An arginine on a strand beside a methionine-rich patch gave the binding site its most distinctive feature, a positive charge next to a largely nonpolar surface. The site belonged to the DUF3019 domain-containing protein of Neisseria shayeganii, and the starting design was a 72-residue minibinder that met it mainly through its first and third helices.

The target sequence was: MNRQAVLSTVLLCCTTPLAHALDERDQGEYVVLNTEERPTAMQMRFFLSGAQWMMDGRQAPQAWRPVCRAEGPCRLIDADENDILAWKAVLPWHWQPLAFSCIKNQSMAFCRVTHSQDPNRRAYWMFALLNQPAQAIPLNRLR

The starting binder sequence was: MSKDRNELIFSLFFDFQEVLSESTSKGLSKEEVKKKVKEIQKKHKGDAKKLKPQLEKFENMFKQLGVEIDFN

This is the structural model for those sequences.
């Protein structure tokens, strides 16, 4: 029987790493990458107003337009560990051990990914939560 | 213009999320919301087949506002 394997599975789930919450260093402008991982005209801008994450969007070079604010259906909150585990599962295996921190609403998540041995190396993903399973969309930071 | 899946998904998200947010913040009438949704449907009609499985969440969110959407 696999009693030791069952215990190992439970311990592994309990030890899945979570990154420190998104903070002011994650504010910025991001470009949506296409399926060939090349920049598109679609961009997002994330920023804090107090403790509340806000988001603007645009199709460059159009002006930024507000999308997510403190009120309304787009309001962004911290994602929990179960959310993150479900979203990570759609990514290739080498993303699984990395530390994710995310904000979310009903329709999307914005995640920072850090490498444990180089926390200054940050990657960013959007997850579209419009259907199951979540669809991962890579982002590049512009500034 | 690209028909890349990531661009289409993000464009759809951006268009509908903006209408939802505007409806709440500006108090749009149901008829104004329906008009805006119809314009978005027309914009994406050529890609409707690729987008239909991803739109169920927005259909439910608009239904909560009293707006029935059919992404045929």
């Amino acid at each position: 029987m696999n009693r030791q394997a069952v215990l190992s599975t439970v311990l592994l789930c309990c030890t899945t790493p979570l990154a420190h919450a998104l903070d002011e260093r994650d504010q910025g402008e991001y470009v949506v990458l296409n399926t060939e991982e090349r920049p598109t005209a679609m961009q997002m801008r994330f920023f804090l107003s107090g403790a509340q994450w806000m988001m603007d969007g645009r199709q460059a070079p159009q002006a930024w337009r507000p999308v997510c604010r403190a009120e309304g259906p787009c309001r962004l909150i911290d994602a929990d560990e179960n959310d993150i585990l479900a979203w990570k599962a759609v990514l290739p295996w080498h993303w699984q051990p990395l530390a994710f921190s995310c904000i979310k609403n009903q329709s999307m998540a914005f995640c920072r990914v850090t490498h444990s041995q180089d926390p200054n190396r940050r990657a960013y993903w959007m997850f579209a939560l419009l259907n199951q399973p979540a669809q991962a969309i890579p982002l590049n930071r512009l500034r | 213009m690209s028909k890349d899946r990531n661009e289409l998904i993000f464009s759809l998200f951006f268009d509908f999320q903006e209408v939802l947010s505007e409806s709440t913040s500006k108090g749009l009438s149901k008829e104004e919301v329906k008009k805006k949704v119809k314009e978005i449907q027309k914009k994406h009609k050529g890609d409707a087949k690729k987008l239909k499985p991803q739109l169920e969440k927005f259909e439910n969110m608009f239904k909560q506002l009293g707006v029935e959407i059919d992404f045929n």

All structures and effects on binding described here were computed predictions, not laboratory measurements. Each variant was made from, and compared with, the best design up to that point, termed the baseline. All mutations were in the binder.

N6R replaced Asn6 in helix 1, which hydrogen-bonded to the backbone of target Leu33 and lay against Asn34 and Ile137. With it in place, the binder appeared in the prediction to underperform the baseline. Arginine kept that bond and added one to the Asn34 backbone, but binder Ile9 lost target Gln135 and Ile137, suggesting that the new contacts came at a neighbour's expense.

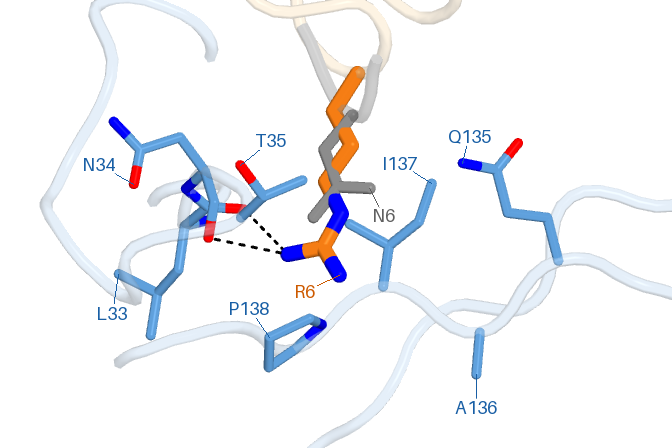
N6R near target Leu33, Asn34 and Ile137, with the old side chain gray, the new one orange and target residues blue. Only one of the repeated predictions is pictured each time, with dashes for its possible hydrogen bonds; the description keeps to bonds found in a majority of the models.

N6Q lengthened the same asparagine, the partner of target Leu33, by one carbon. Its predicted effect on binding, judged against the baseline, was a reduction. Glutamine stayed against target Asn34 and Ile137 without the backbone bond, while binder Asp4 lost contacts with target Asn34 and Thr35. As with arginine, disturbance of nearby residues may have been the cost.

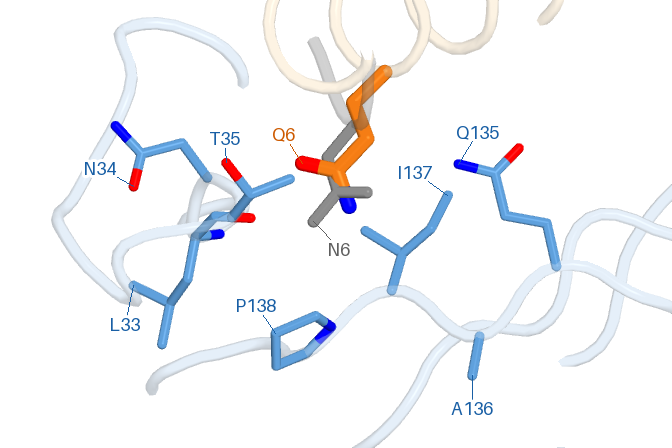
N6Q beside target Leu33, Asn34 and Ile137.

D4Q and F10W together altered the loop residue Asp4, hydrogen-bonded to target Thr35, and Phe10 of helix 1, which rested on target Val32, Met42, Met44 and Met126. By prediction, they probably left the binder holding the target far less tightly. The complex could not be modelled reliably, so no contacts explained the result. Tryptophan may have been too bulky, but neither mutation could be blamed alone.

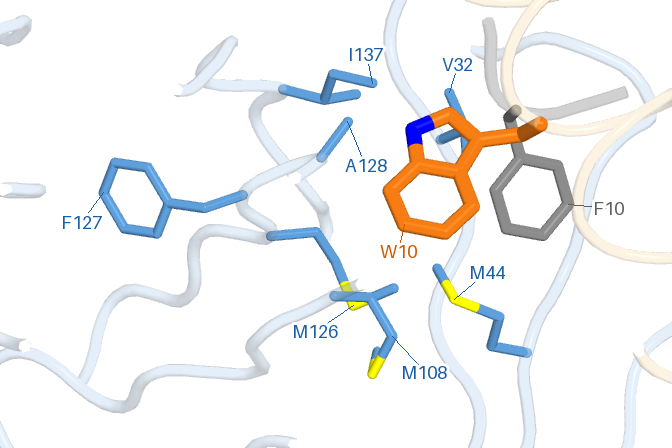
F10W among target Val32, Met44, Met108 and Met126.

Q17L changed a helix 1 glutamine that touched target Val67 and Cys74 and hydrogen-bonded to Ser107. When it was introduced into the baseline, predicted binding improved. Leucine gave up the hydrogen bond but kept the other contacts, and binder Leu65 reached target Pro73. A nonpolar side chain probably suited these surroundings better than an amide, which is costly to remove from water. Q17L was carried forward.

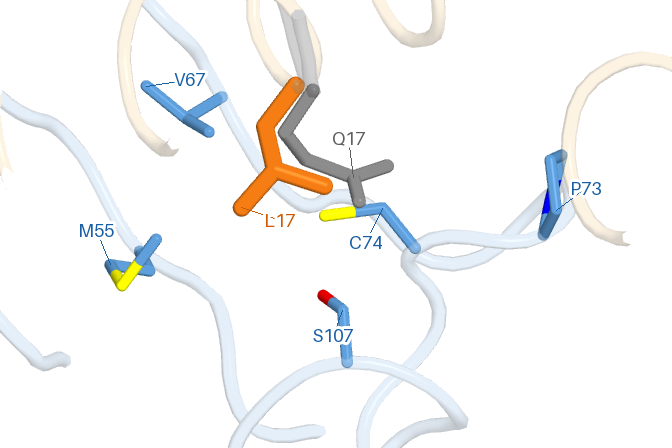
Q17L with target Val67, Cys74 and Ser107.

N60D placed a charge on helix 3, where Asn60 only grazed target Gln106. The modelled binder appeared to match the baseline, which was retained. Aspartate remained just as peripheral, presumably leaving its charge in solvent.

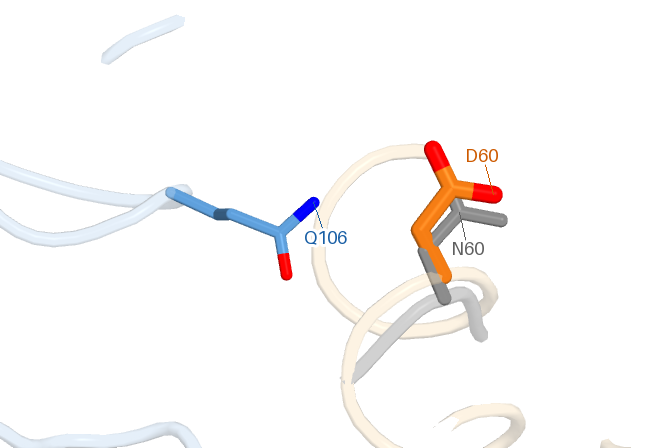
N60D next to target Gln106.

D4S shortened Asp4, which touched target Asn34 and hydrogen-bonded to the side chain and backbone of Thr35. The computed effect on binding was a large reduction. Serine kept only the Asn34 contact. It may have lacked the reach or charge to organise the loop leading into helix 1, although the lost bonds were not necessarily the whole cause.

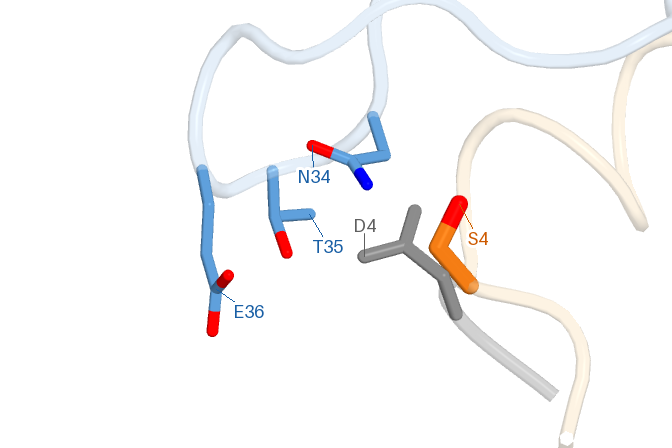
D4S beside target Asn34, Thr35 and Glu36.

F14W enlarged the helix 1 ring that lay over target Gly57, Arg58 and Val67. The modelling indicated that this probably left the binder less tightly bound. Tryptophan gained target Met42 and Met55 but lost Arg58, and binder Thr24 parted from target Glu71. The larger ring may have shifted the seating of the helix.

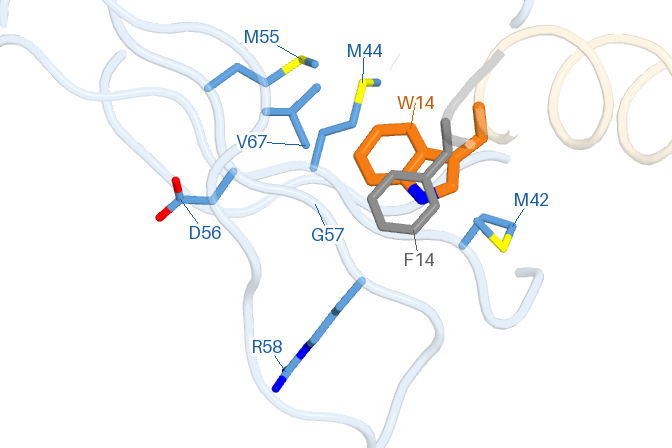
F14W among target Met42, Met55, Gly57 and Val67.

F13Y and Q54H were made together, at a helix 1 phenylalanine touching target Ser107, Met108 and Met126 and a helix 3 glutamine touching target Leu130. When the pair entered the baseline, computed binding improved. Tyrosine lay against target Ser107, Ala128 and Leu130 and hydrogen-bonded to the Leu130 backbone, while histidine met Asn131 and hydrogen-bonded to Gln135. Either or both may have secured this target loop and the adjoining strand. Both were carried forward with Q17L.

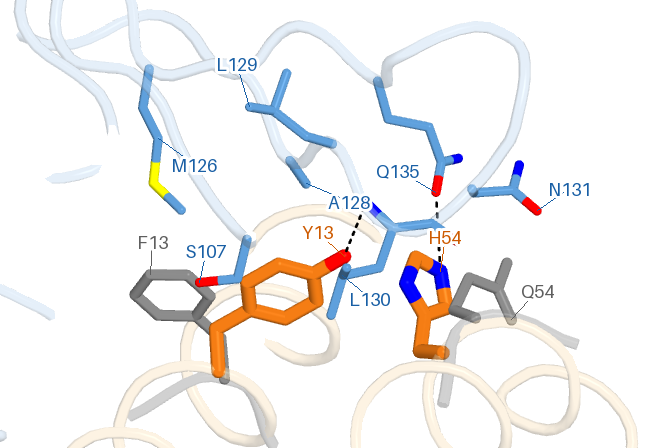
F13Y and Q54H around target Ala128, Leu130, Asn131 and Gln135.

F10V removed the ring resting on target Val32, Met42, Met44 and Met126. With valine in place, the binder was predicted to outbind the baseline. Valine kept all those partners and added Ile137, while binder Phe14 left target Arg58 and gained Met42, Gln43 and Met44. The smaller residue probably made room for its aromatic neighbour on the methionine patch. F10V joined the baseline.

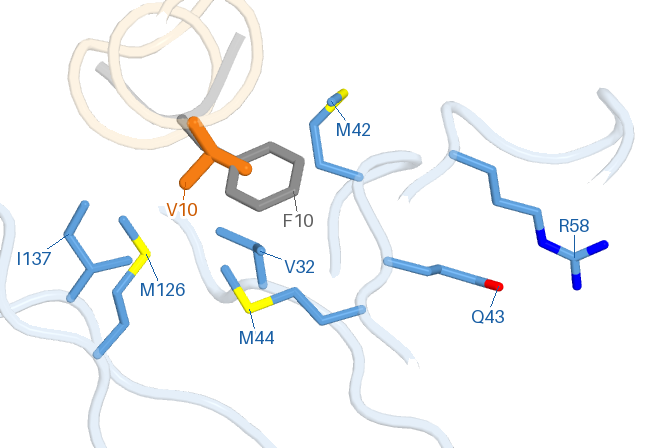
F10V among target Val32, Met42, Met44, Met126 and Ile137.

E7R reversed the charge of Glu7, a helix 1 residue adjoining target Thr40 and Met42. Its predicted effect was neutral, and it was not adopted. Arginine kept the same uncharged partners, which seemed indifferent to the reversal. Binder Asp4 also lost its hydrogen bonds to target Thr35, so those bonds alone were unlikely to explain the D4S result.

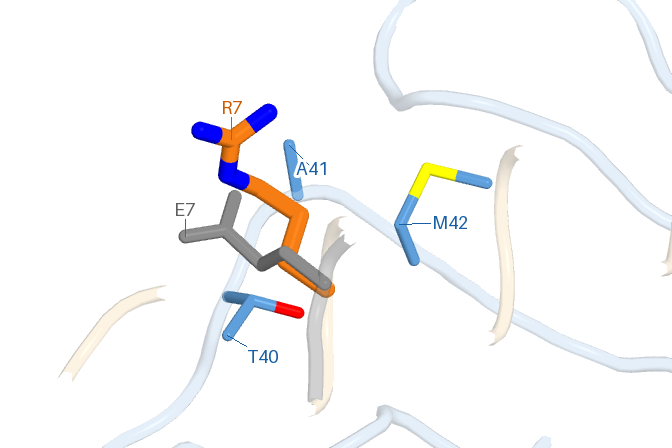
E7R beside target Thr40, Ala41 and Met42.

E18Q neutralised the helix 1 glutamate that formed a salt bridge with target Arg65. This probably left the modelled binder just as tightly bound, and the baseline stood. Glutamine hydrogen-bonded to Arg65 and to the backbone of target Pro66, plausibly compensating for the lost charge pair.

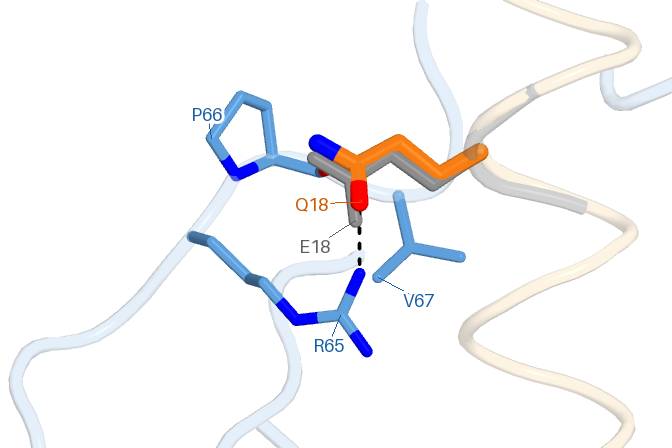
E18Q with target Arg65 and Pro66.

F58P replaced a helix 3 ring in contact with target Ser107 and Leu130. When it was introduced, predicted binding declined. Proline scarcely reached Leu130, and binder Leu17 lost target Cys74 and Met108. The missing ring and the tendency of proline to distort helices were both plausible causes.

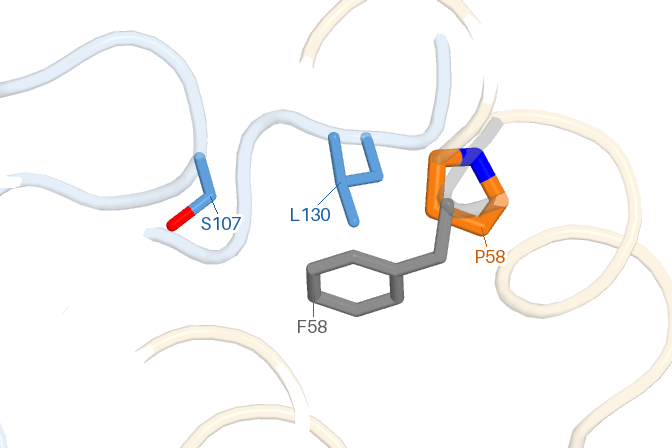
F58P near target Ser107 and Leu130.

E7D shortened the glutamate lying against target Thr40 and Met42. With this mutation, the binder appeared to equal the baseline in predicted binding, so Glu7 remained. Aspartate made only marginal contact with either partner, implying that these contacts contributed little.

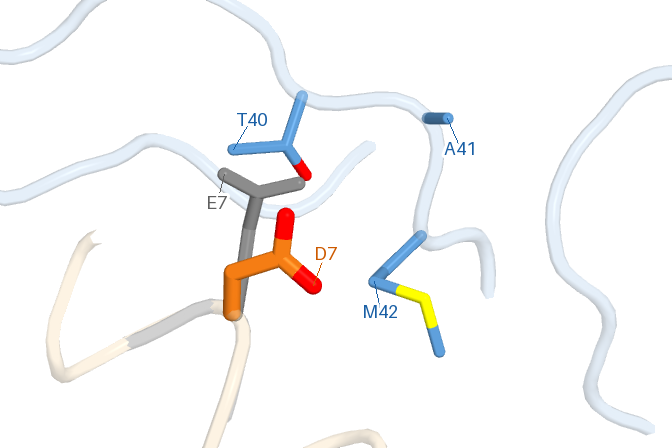
E7D beside target Thr40 and Met42.

V10A trimmed the valine that met target Val32, Met42, Met44, Met126 and Ile137. Judged against the baseline, the computed effect was neutral, and valine stayed. Alanine reached only Val32 and Met42, suggesting that avoiding bulk mattered more here than touching the whole patch.

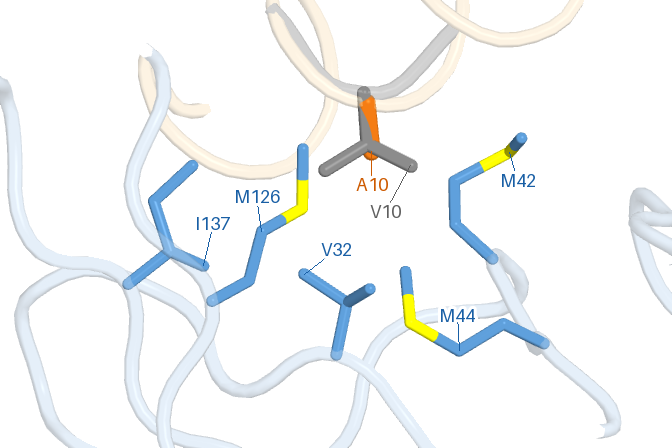
V10A among target Val32, Met42, Met44 and Met126.

N6K substituted the asparagine bonded to the backbone of target Leu33. In the prediction it probably left binding just as tight, and it was not kept. Lysine lost that bond and lay along target Ile137 and Pro138. Unlike arginine and glutamine, it spared the contacts of binder Asp4, but the baseline had also changed, so the reason for its tolerance was uncertain.

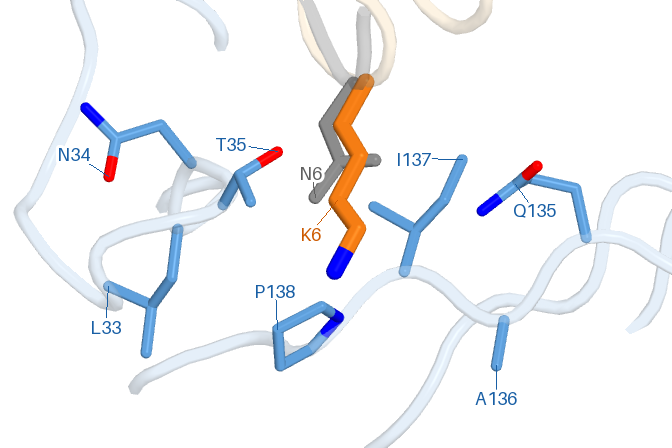
N6K near target Leu33, Ile137 and Pro138.

E7K put lysine in place of the glutamate next to target Thr40 and Met42. On its introduction, expected binding held steady, leaving the baseline unchanged. Lysine retained both partners, again consistent with a position insensitive to charge.

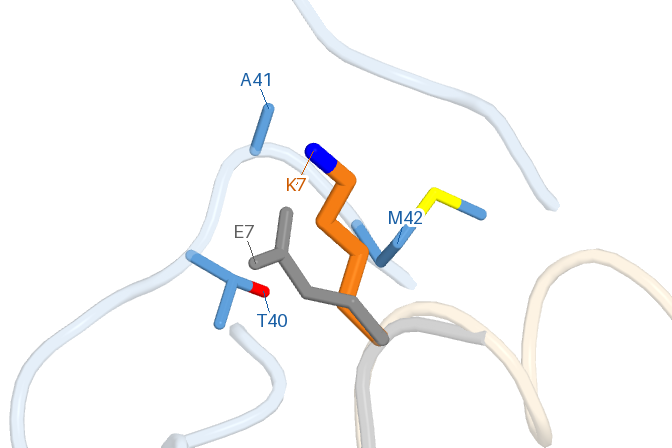
E7K alongside target Thr40 and Met42.

L20V and K57F jointly changed Leu20 of helix 1, which brushed target Pro73, and Lys57 of helix 3, which leaned on target Leu130. With both in place, the modelled binder appeared to fall short of the baseline. Valine engaged target Pro73 and Cys74, and phenylalanine added Gln106 and Ser107. However, binder Tyr13 lost its bond to the target Leu130 backbone, and binder Leu17 lost target Cys74. These losses may have outweighed the gains, though neither mutation was tested alone.

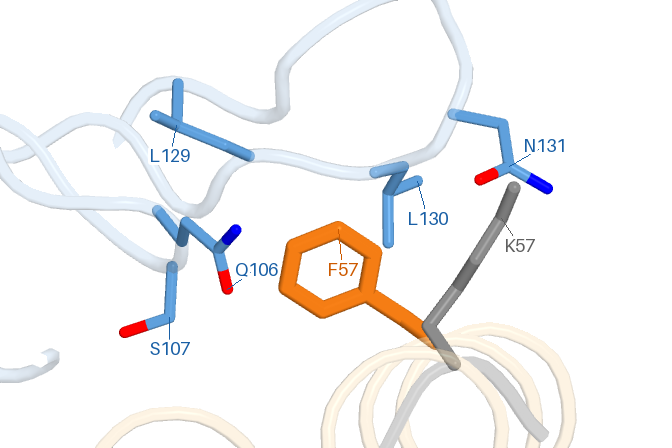
K57F with target Gln106, Ser107 and Leu130.

L20A cut back the same leucine at the fringe of target Pro73. Its predicted effect on binding was neutral, and it was not carried forward. Alanine settled against Pro73, while binder Leu17 exchanged target Val67 for Ser107, so a large side chain seemed unnecessary at position 20.

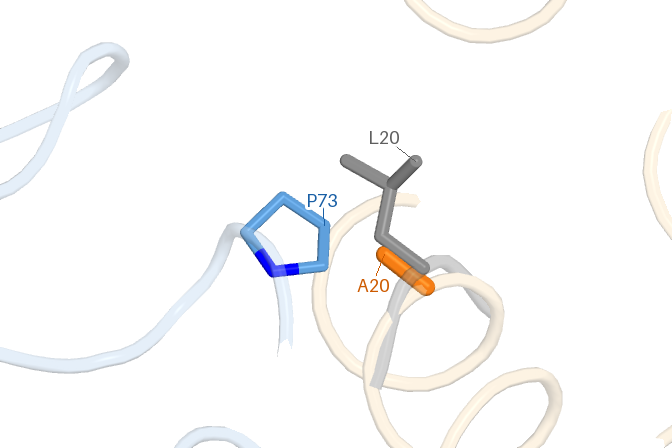
L20A next to target Pro73.

The best design overall therefore carried F10V, F13Y, Q17L and Q54H. It was predicted to bind far better than the starting design, and its interface was modelled with confidence.

Its sequence was: MSKDRNELIVSLYFDFLEVLSESTSKGLSKEEVKKKVKEIQKKHKGDAKKLKPHLEKFENMFKQLGVEIDFN

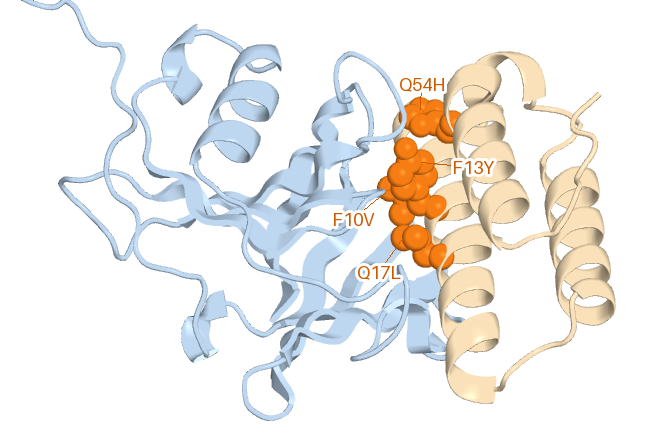
The final complex, with the target pale blue, the binder pale orange and side chains that differ from the start shown as orange spheres.

Taken together, the predictions favoured a nonpolar face on binder helix 1, with side chains sized to the target's strands. This meant valine or alanine at position 10, phenylalanine rather than tryptophan at 14 over the methionines, and leucine at 17 against target Val67 and Cys74. Around target Leu130, they favoured binder Tyr13 and His54, tested only as a pair, together with Phe58. At the polar margins, they favoured keeping binder Asp4, with asparagine or lysine at position 6 and glutamate or glutamine at 18 facing target Arg65. Binder positions 7 and 60 tolerated the charge changes tried, and position 20 accepted alanine. The changes to avoid, on this computed evidence, were serine at 4, arginine or glutamine at 6, proline at 58, and the pairs D4Q with F10W and L20V with K57F.